# Fitting a minibinder to the Gordonia ribonuclease P protein

This site on the protein component of Gordonia ribonuclease P posed an awkward chemical problem. Lysines and arginines lay among nonpolar side chains and exposed backbone, and covering such a surface means compensating for the water its polar groups lose.

Target sequence: MNSAHRIHRGSDFKRTLSQGMRIRTPDLDVHRLEVVPAWPHRSRSDLALSGGPRLGMIVSKKVGNSVVRHRVARRIRAAFRDTVLPQCDSETYLVVRARPSAANRTSVELAEQLSRAVRR

Starting 63-residue minibinder: MTISEWADNWDSPEARDLQIGVFAGIAYKYGYTDDGYLDPDDYTLEQMQEAYEAFERYEEEQQ

Structure prediction before any mutation:
């Protein structure tokens, strides 16, 4: 997944966590924020939300050692690519926090959970 | 709520607001791993406090 699909700014990460809808799945905590254009009070900025939806991931040491954490992150990224990118527009931000139990899940299982989270 | 209280009360409602600030601070000051994830447990309490405060100052300057 290229940098166009990653949350780059701490402020965007924070907004997604604080203002986004929290969707709890068996192995993931998903925070979903849809960025709505501001209409009423200001000239619209043409800051394009382009390149599709954006992903942030939190994978702590409670999930496992470095090898396990890398594997979990890779599986979440693949799930995002396969299920979120086709379904969501460029105005969607996701922050996915892996529960410790995610270490025991396949890419398919995580993708099913992520697909359900984005359809809400 | 203090950083020590956050460390002892990981799942408490008050700790969640602090956790969100710390996560944002880490992303701002230290960035992400090469795989693009954030690991909050890679940092000491002192480092987390420094990151939290740095990001709060940054946000205040933007407002």
């Amino acid at each position: 997944m290229n940098s166009a699909h990653r949350i780059h700014r701490g402020s965007d990460f924070k907004r997604t966590l604080s203002q986004g809808m929290r969707i709890r799945t068996p192995d993931l905590d998903v925070h979903r924020l849809e960025v709505v254009p501001a209409w009423p009070h200001r000239s619209r900025s043409d800051l394009a939300l382009s390149g599709g939806p954006r992903l942030g991931m939190i994978v702590s040491k409670k999930v496992g050692n470095s090898v396990v954490r890398h594997r979990v992150a890779r599986r979440i990224r693949a799930a995002f690519r396969d299920t979120v990118l086709p379904q969501c527009d460029s105005e969607t931000y996701l922050v996915v926090r892996a529960r410790p139990s995610a270490a025991n899940r396949t890419s398919v299982e995580l993708a099913e959970q992520l697909s359900r989270a984005v359809r809400r | 709520m203090t950083i020590s209280e956050w460390a002892d009360n990981w799942d408490s409602p008050e700790a969640r607001d602090l956790q969100i600030g710390v996560f944002a601070g880490i992303a701002y000051k230290y960035g992400y791993t090469d795989d693009g994830y954030l690991d909050p447990d890679d940092y000491t309490l002192e480092q987390m406090q420094e990151a939290y405060e740095a990001f709060e100052r940054y946000e205040e300057e933007q407002q």

All structures were computed models, and all outcomes were predictions drawn from them, not measurements. Each round modified the best design so far, called the parent.

## Round 1: A24Q and F55D

The starting design had no reliable docked position, so the contacts of binder A24 (helix 2) and F55 (helix 3) were unknown. A24Q with F55D was predicted to make the binder less potent. Its placement stayed uncertain, leaving no structural explanation.

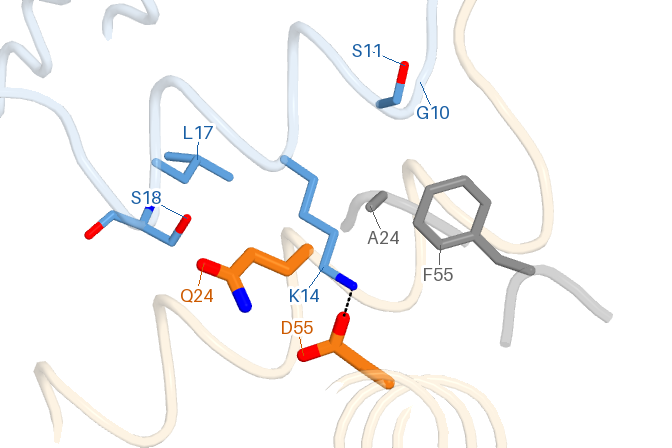
A24Q and F55D near target G10, S11, K14, L17 and S18, with old side chains gray, new ones orange and target residues blue. Each close-up shows one of several predicted models, with close polar atoms joined by dashes; a bond that most other predictions lack is treated as absent in the text.

## Round 2: Y37D

Y37D replaced a binder loop tyrosine whose partners were likewise unknown. Predicted binding diminished. Again, there was no trustworthy complex to interpret.

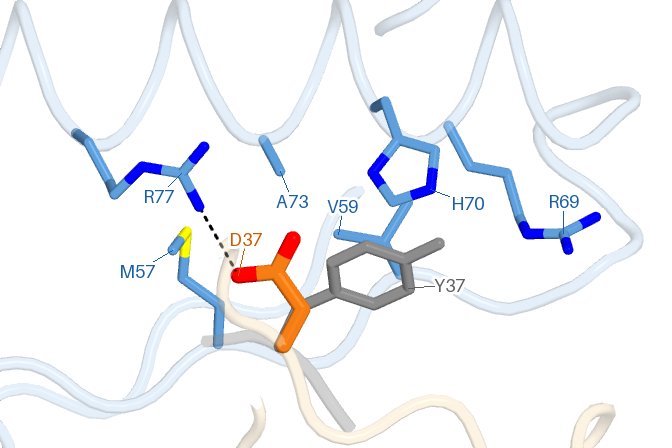
Y37D near target M57, V59, R69 and A73.

## Round 3: F23L and T33N

F23L in helix 2 and T33N in the following loop changed binder residues without assignable contacts. The modelled interface became far stronger, and this variant became the parent. The binder now docked convincingly, with L23 against target L17 and I58, while N33 found no lasting partner. Neither substitution could be credited alone.

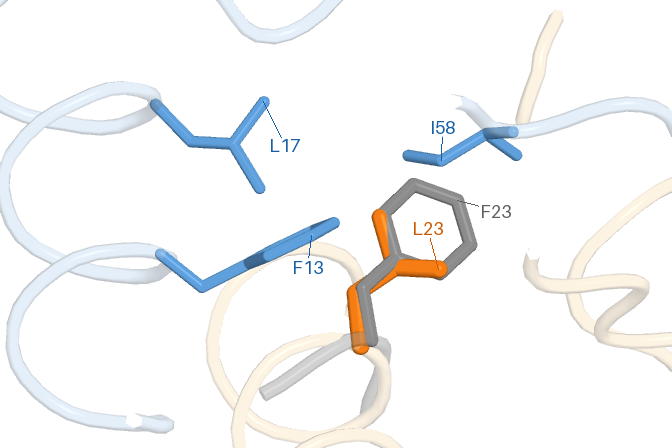
F23L beside target F13, L17 and I58.

## Round 4: D8Q

Binder D8, in helix 1, only grazed target K62. Given D8Q, the binder was expected to bind worse. Q8 remained peripheral; binder S4 lost its packing against target K62, while binder R16 gained hydrogen bonds to the backbone of target L17 and S18. Removing negative charge near a lysine may have outweighed those gains.

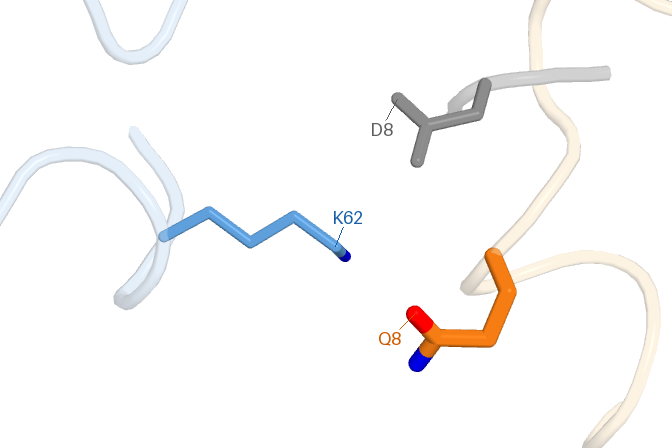
D8Q near target K62, with the old binder laid onto the new pose.

## Round 5: D42K

Binder loop residue D42 formed a salt bridge with target K61. The D42K variant engaged the modelled target less strongly than the parent did. K42 hardly reached that lysine, and binder D39 lost contacts with target S60 and K61. Charge repulsion probably unsettled the loop.

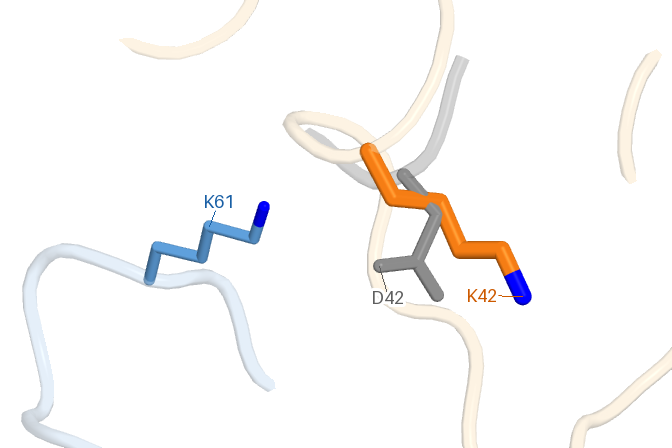
D42K beside target K61.

## Round 6: Y32R

Binder loop residue Y32 nestled against target R6, I7, F13 and G56 and hydrogen-bonded to the I7 backbone. Y32R was predicted to render the binder far less potent. Arginine bonded to the backbone of target I7 and H8 but packed only against H8 and F13. Lost ring packing and added positive charge likely both hurt.

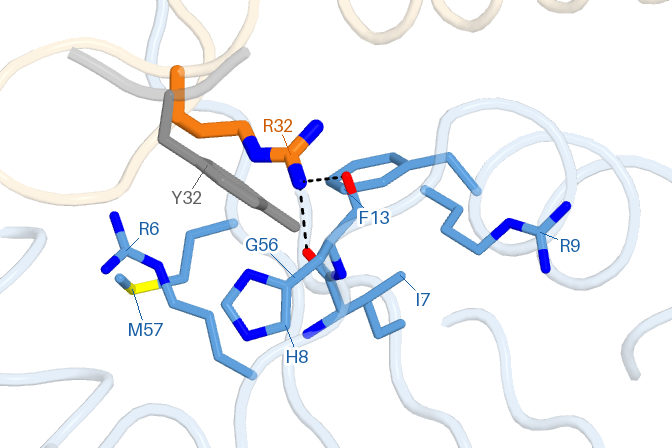
Y32R among target R6, I7, H8, F13 and G56.

## Round 7: Y37W

Binder Y37 lay against target M57, V59, R69 and A73, hydrogen-bonding to R69. With Y37W, computed binding diminished. Tryptophan kept that packing and reached target H70, but traded the R69 bond for one to the V59 backbone. Binder D39 also lost its bond to the target K61 backbone, suggesting that the larger ring disturbed the loop.

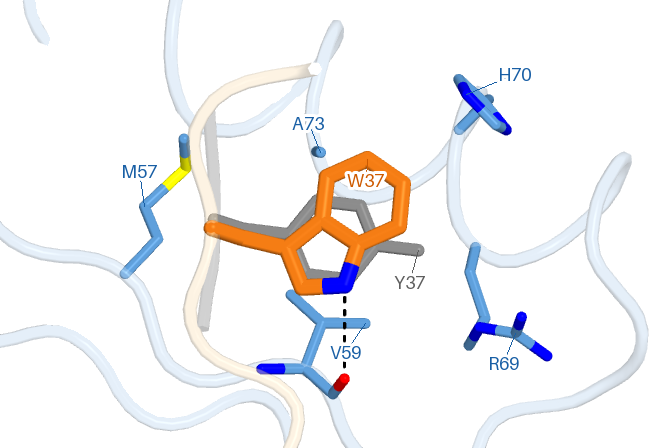
Y37W against target M57, V59, R69, H70 and A73.

## Round 8: A27V

Binder A27, in helix 2, touched target F13. Under A27V, the predicted interface became stronger, and the substitution was carried forward. Valine also reached target G10, plausibly filling space left by glycine's lack of a side chain. Meanwhile, binder W10 and L23 slipped off target R97 and I58, respectively.

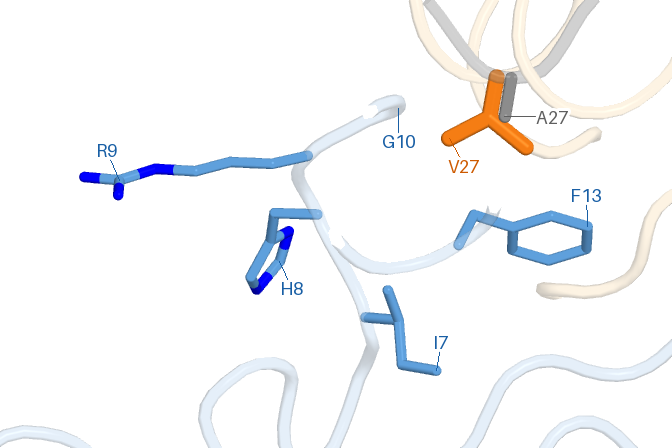
A27V near target G10 and F13.

## Round 9: L23F

Binder L23 now rested on target L17. Given the reversion L23F, the binder was expected to bind about the same, so the parent stayed. Phenylalanine added target I58, perhaps offsetting polar links lost elsewhere with target K61, K62 and R69. This cautioned against attributing round 3 to leucine alone.

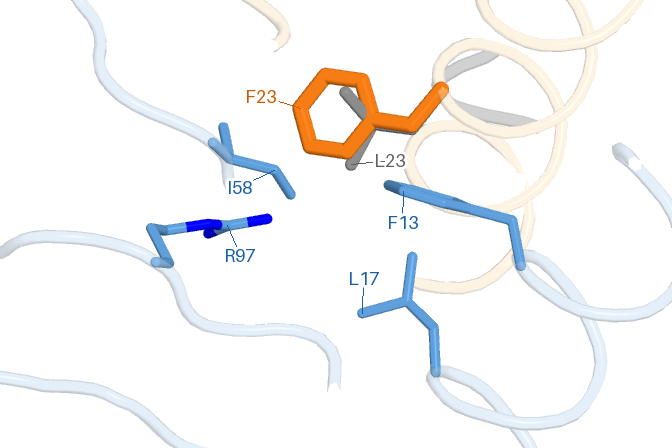
L23F beside target F13, L17, I58 and R97.

## Round 10: Y32F and D39Y

Y32F removed the binder hydroxyl near the target I7 backbone, while D39Y replaced a loop acid that touched target S60 and paired with K61 and R69. In the model, this variant engaged the target far less strongly. F32 retained only target F13. Y39 packed locally and hydrogen-bonded to target R69, but the salt bridges from binder positions 39 and 42 vanished. Either substitution could have dominated.

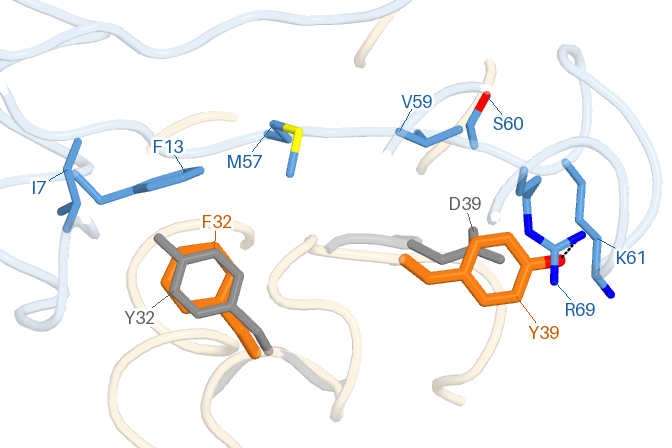
Y32F and D39Y with target I7, F13, S60, K61 and R69.

## Round 11: S4E and E59W

Binder S4 (helix 1) touched target K62, and binder E59 (helix 3) formed a salt bridge with target K14. S4E with E59W lowered predicted potency. E4 added a hydrogen bond to target S60, and W59 leaned on target S11 and K14. Possibly more important, binder Y37 lost its bond to target R69, and binder D39 its bridge to target K61.

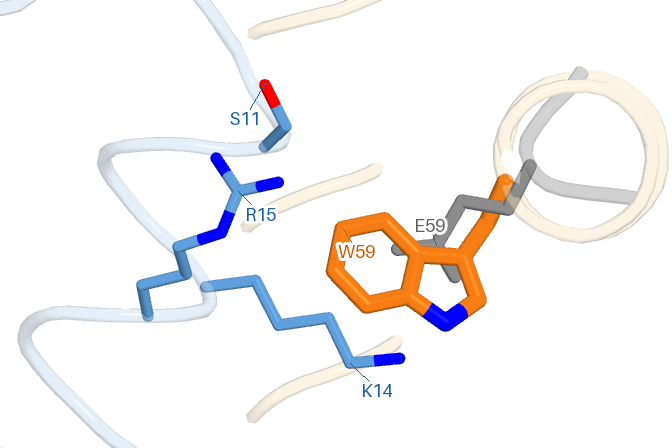
E59W near target S11, K14 and R15.

## Round 12: Y32Q

Y32Q removed the binder ring seated against target R6, I7, F13 and G56. Predicted binding diminished. Glutamine kept the hydrogen bond to the target I7 backbone without the packing, suggesting that this bond alone was insufficient.

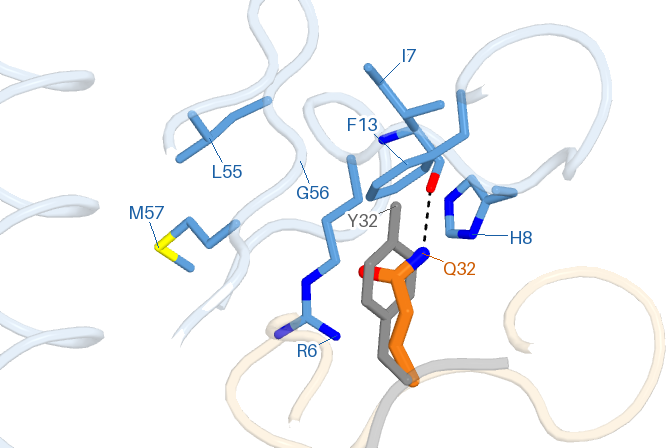
Y32Q among target R6, I7, F13 and G56.

## Round 13: Y37D

Y37D returned in a parent whose tyrosine contacted target M57, V59, R69 and A73. The computed interface became far weaker. Aspartate touched only target M57 and A73 and formed no salt bridge with R69, so its charge apparently could not replace the ring's reach.

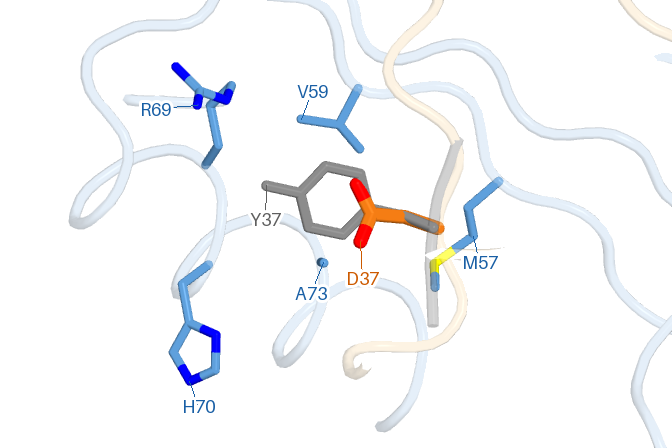
Y37D with target M57, V59, R69, H70 and A73.

## Round 14: L23I

Binder L23 contacted target L17. Given the isomeric substitution L23I, the binder was expected to bind worse. Isoleucine added target F13 and I58, but binder Y32 lost target G56, and binder Y37 its bond to target R69. Branching nearer the backbone may have shifted the fit.

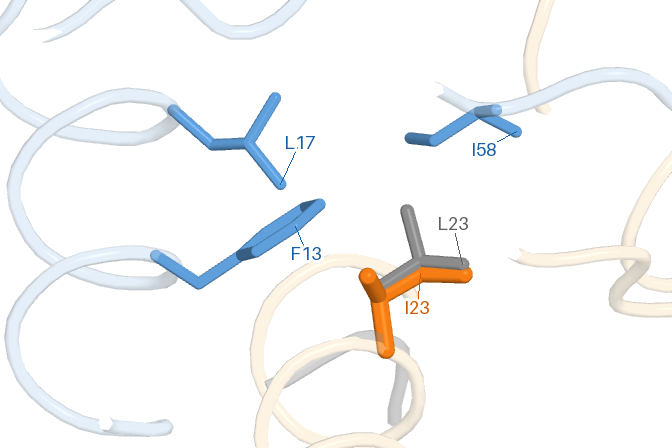
L23I beside target F13, L17 and I58.

## Round 15: Y32E

Y32E put an acid where the binder's tyrosine met target R6, I7, F13 and G56. The variant was predicted to engage less strongly than the parent. Glutamate formed a salt bridge with target R6, apparently too little compensation for the lost packing and hydrogen bond.

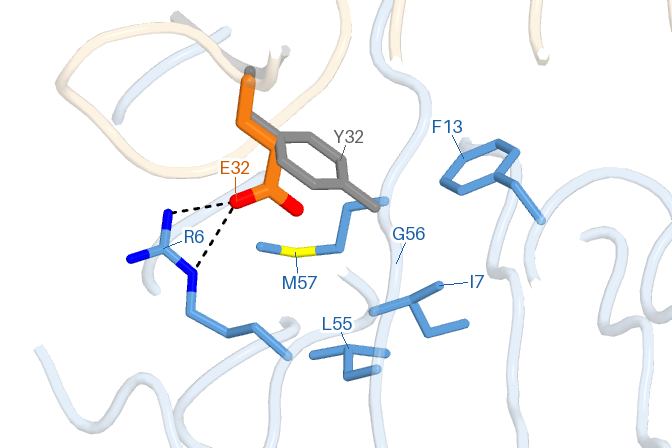
Y32E near target R6, I7, F13 and G56.

## Round 16: V27A and Y32P

Binder V27 covered target G10 and F13, while binder Y32 occupied the neighboring patch around target I7. V27A with Y32P made the binder far less potent in the prediction. Alanine lost target G10, and proline merely brushed target I7. Both losses probably contributed, in unknown shares.

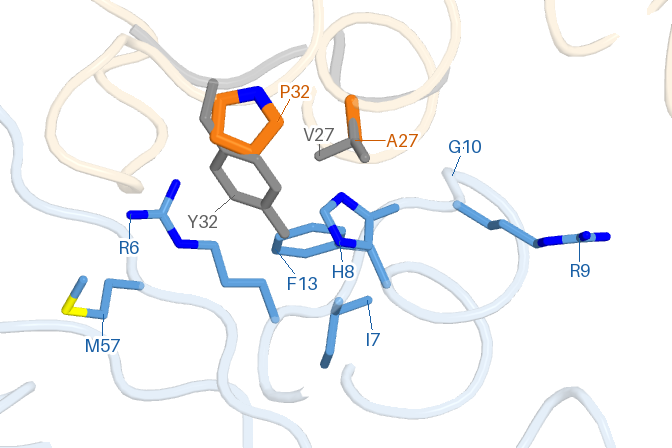
V27A and Y32P near target R6, I7, G10 and F13.

## Round 17: E59L

E59L removed the binder acid paired with target K14. Predicted binding was essentially preserved, and the parent was kept. Leucine scarcely touched that lysine, suggesting that this salt bridge contributed little.

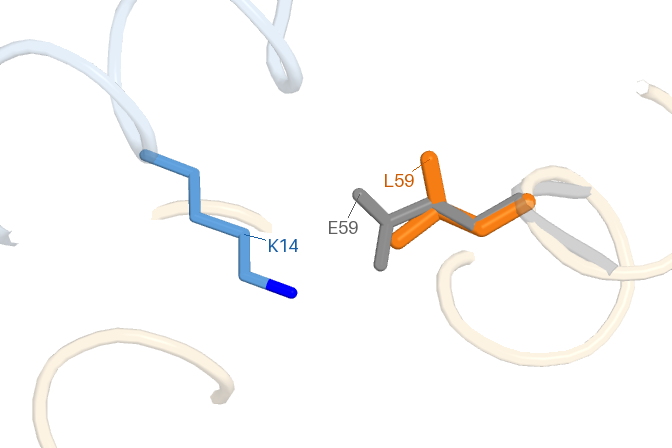
E59L beside target K14.

## Round 18: D35H

Binder loop residue D35 touched and hydrogen-bonded to target H70, with a backbone hydrogen bond to target R77. Under D35H, the modelled interface became stronger, and the substitution was kept. Histidine preserved those contacts, while binder Y37 gained packing and a hydrogen bond with target H70. The benefit may therefore have been indirect.

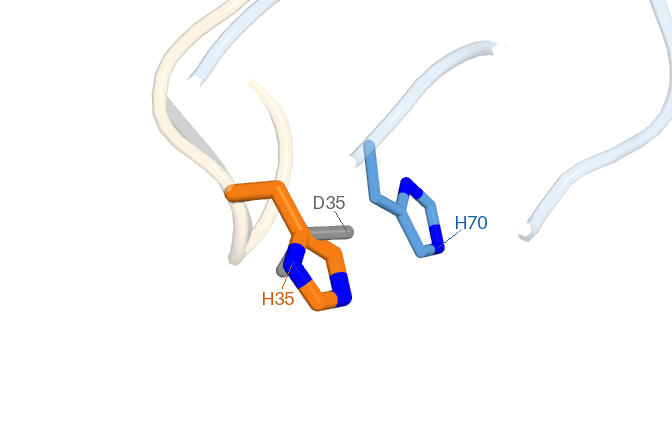
D35H beside target H70.

## What this target wants from a binder

The best design carried F23L, A27V, T33N and D35H. It had a confidently modelled interface and was predicted to bind far better than the start.

Final sequence: MTISEWADNWDSPEARDLQIGVLAGIVYKYGYNDHGYLDPDDYTLEQMQEAYEAFERYEEEQQ

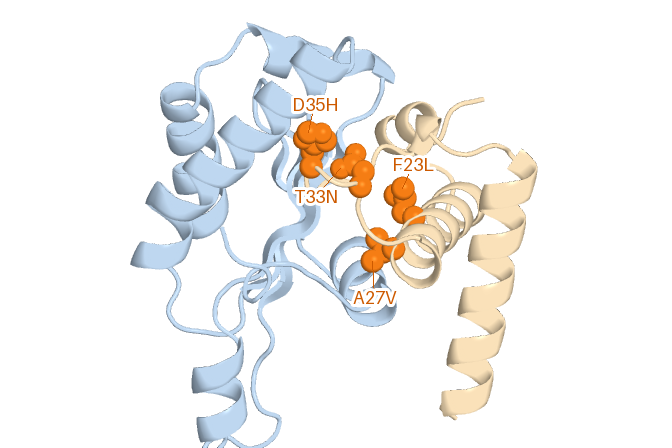
The final complex, with the target pale blue, the binder pale orange and side chains differing from the start as orange spheres.

The predictions favored tyrosines at binder positions 32 and 37, each combining ring packing with hydrogen bonding, and histidine over aspartate at 35. Binder L38, never varied, paired its backbone with those of target M57 and V59. Beyond it, acids at binder positions 39 and 42 suited target K61, although only 42 was tested alone.

On binder helix 2, the models preferred valine to alanine at 27, and leucine or phenylalanine to isoleucine at 23. Position 59 tolerated losing its charge, while the role of binder N33 remained unresolved.

The predictions argued against positive charge at binder positions 32 and 42, neutralizing D8, and shrinking or enlarging Y37. Extra contacts generally failed to help when they came at the expense of the loop's existing hydrogen bonds and salt bridges.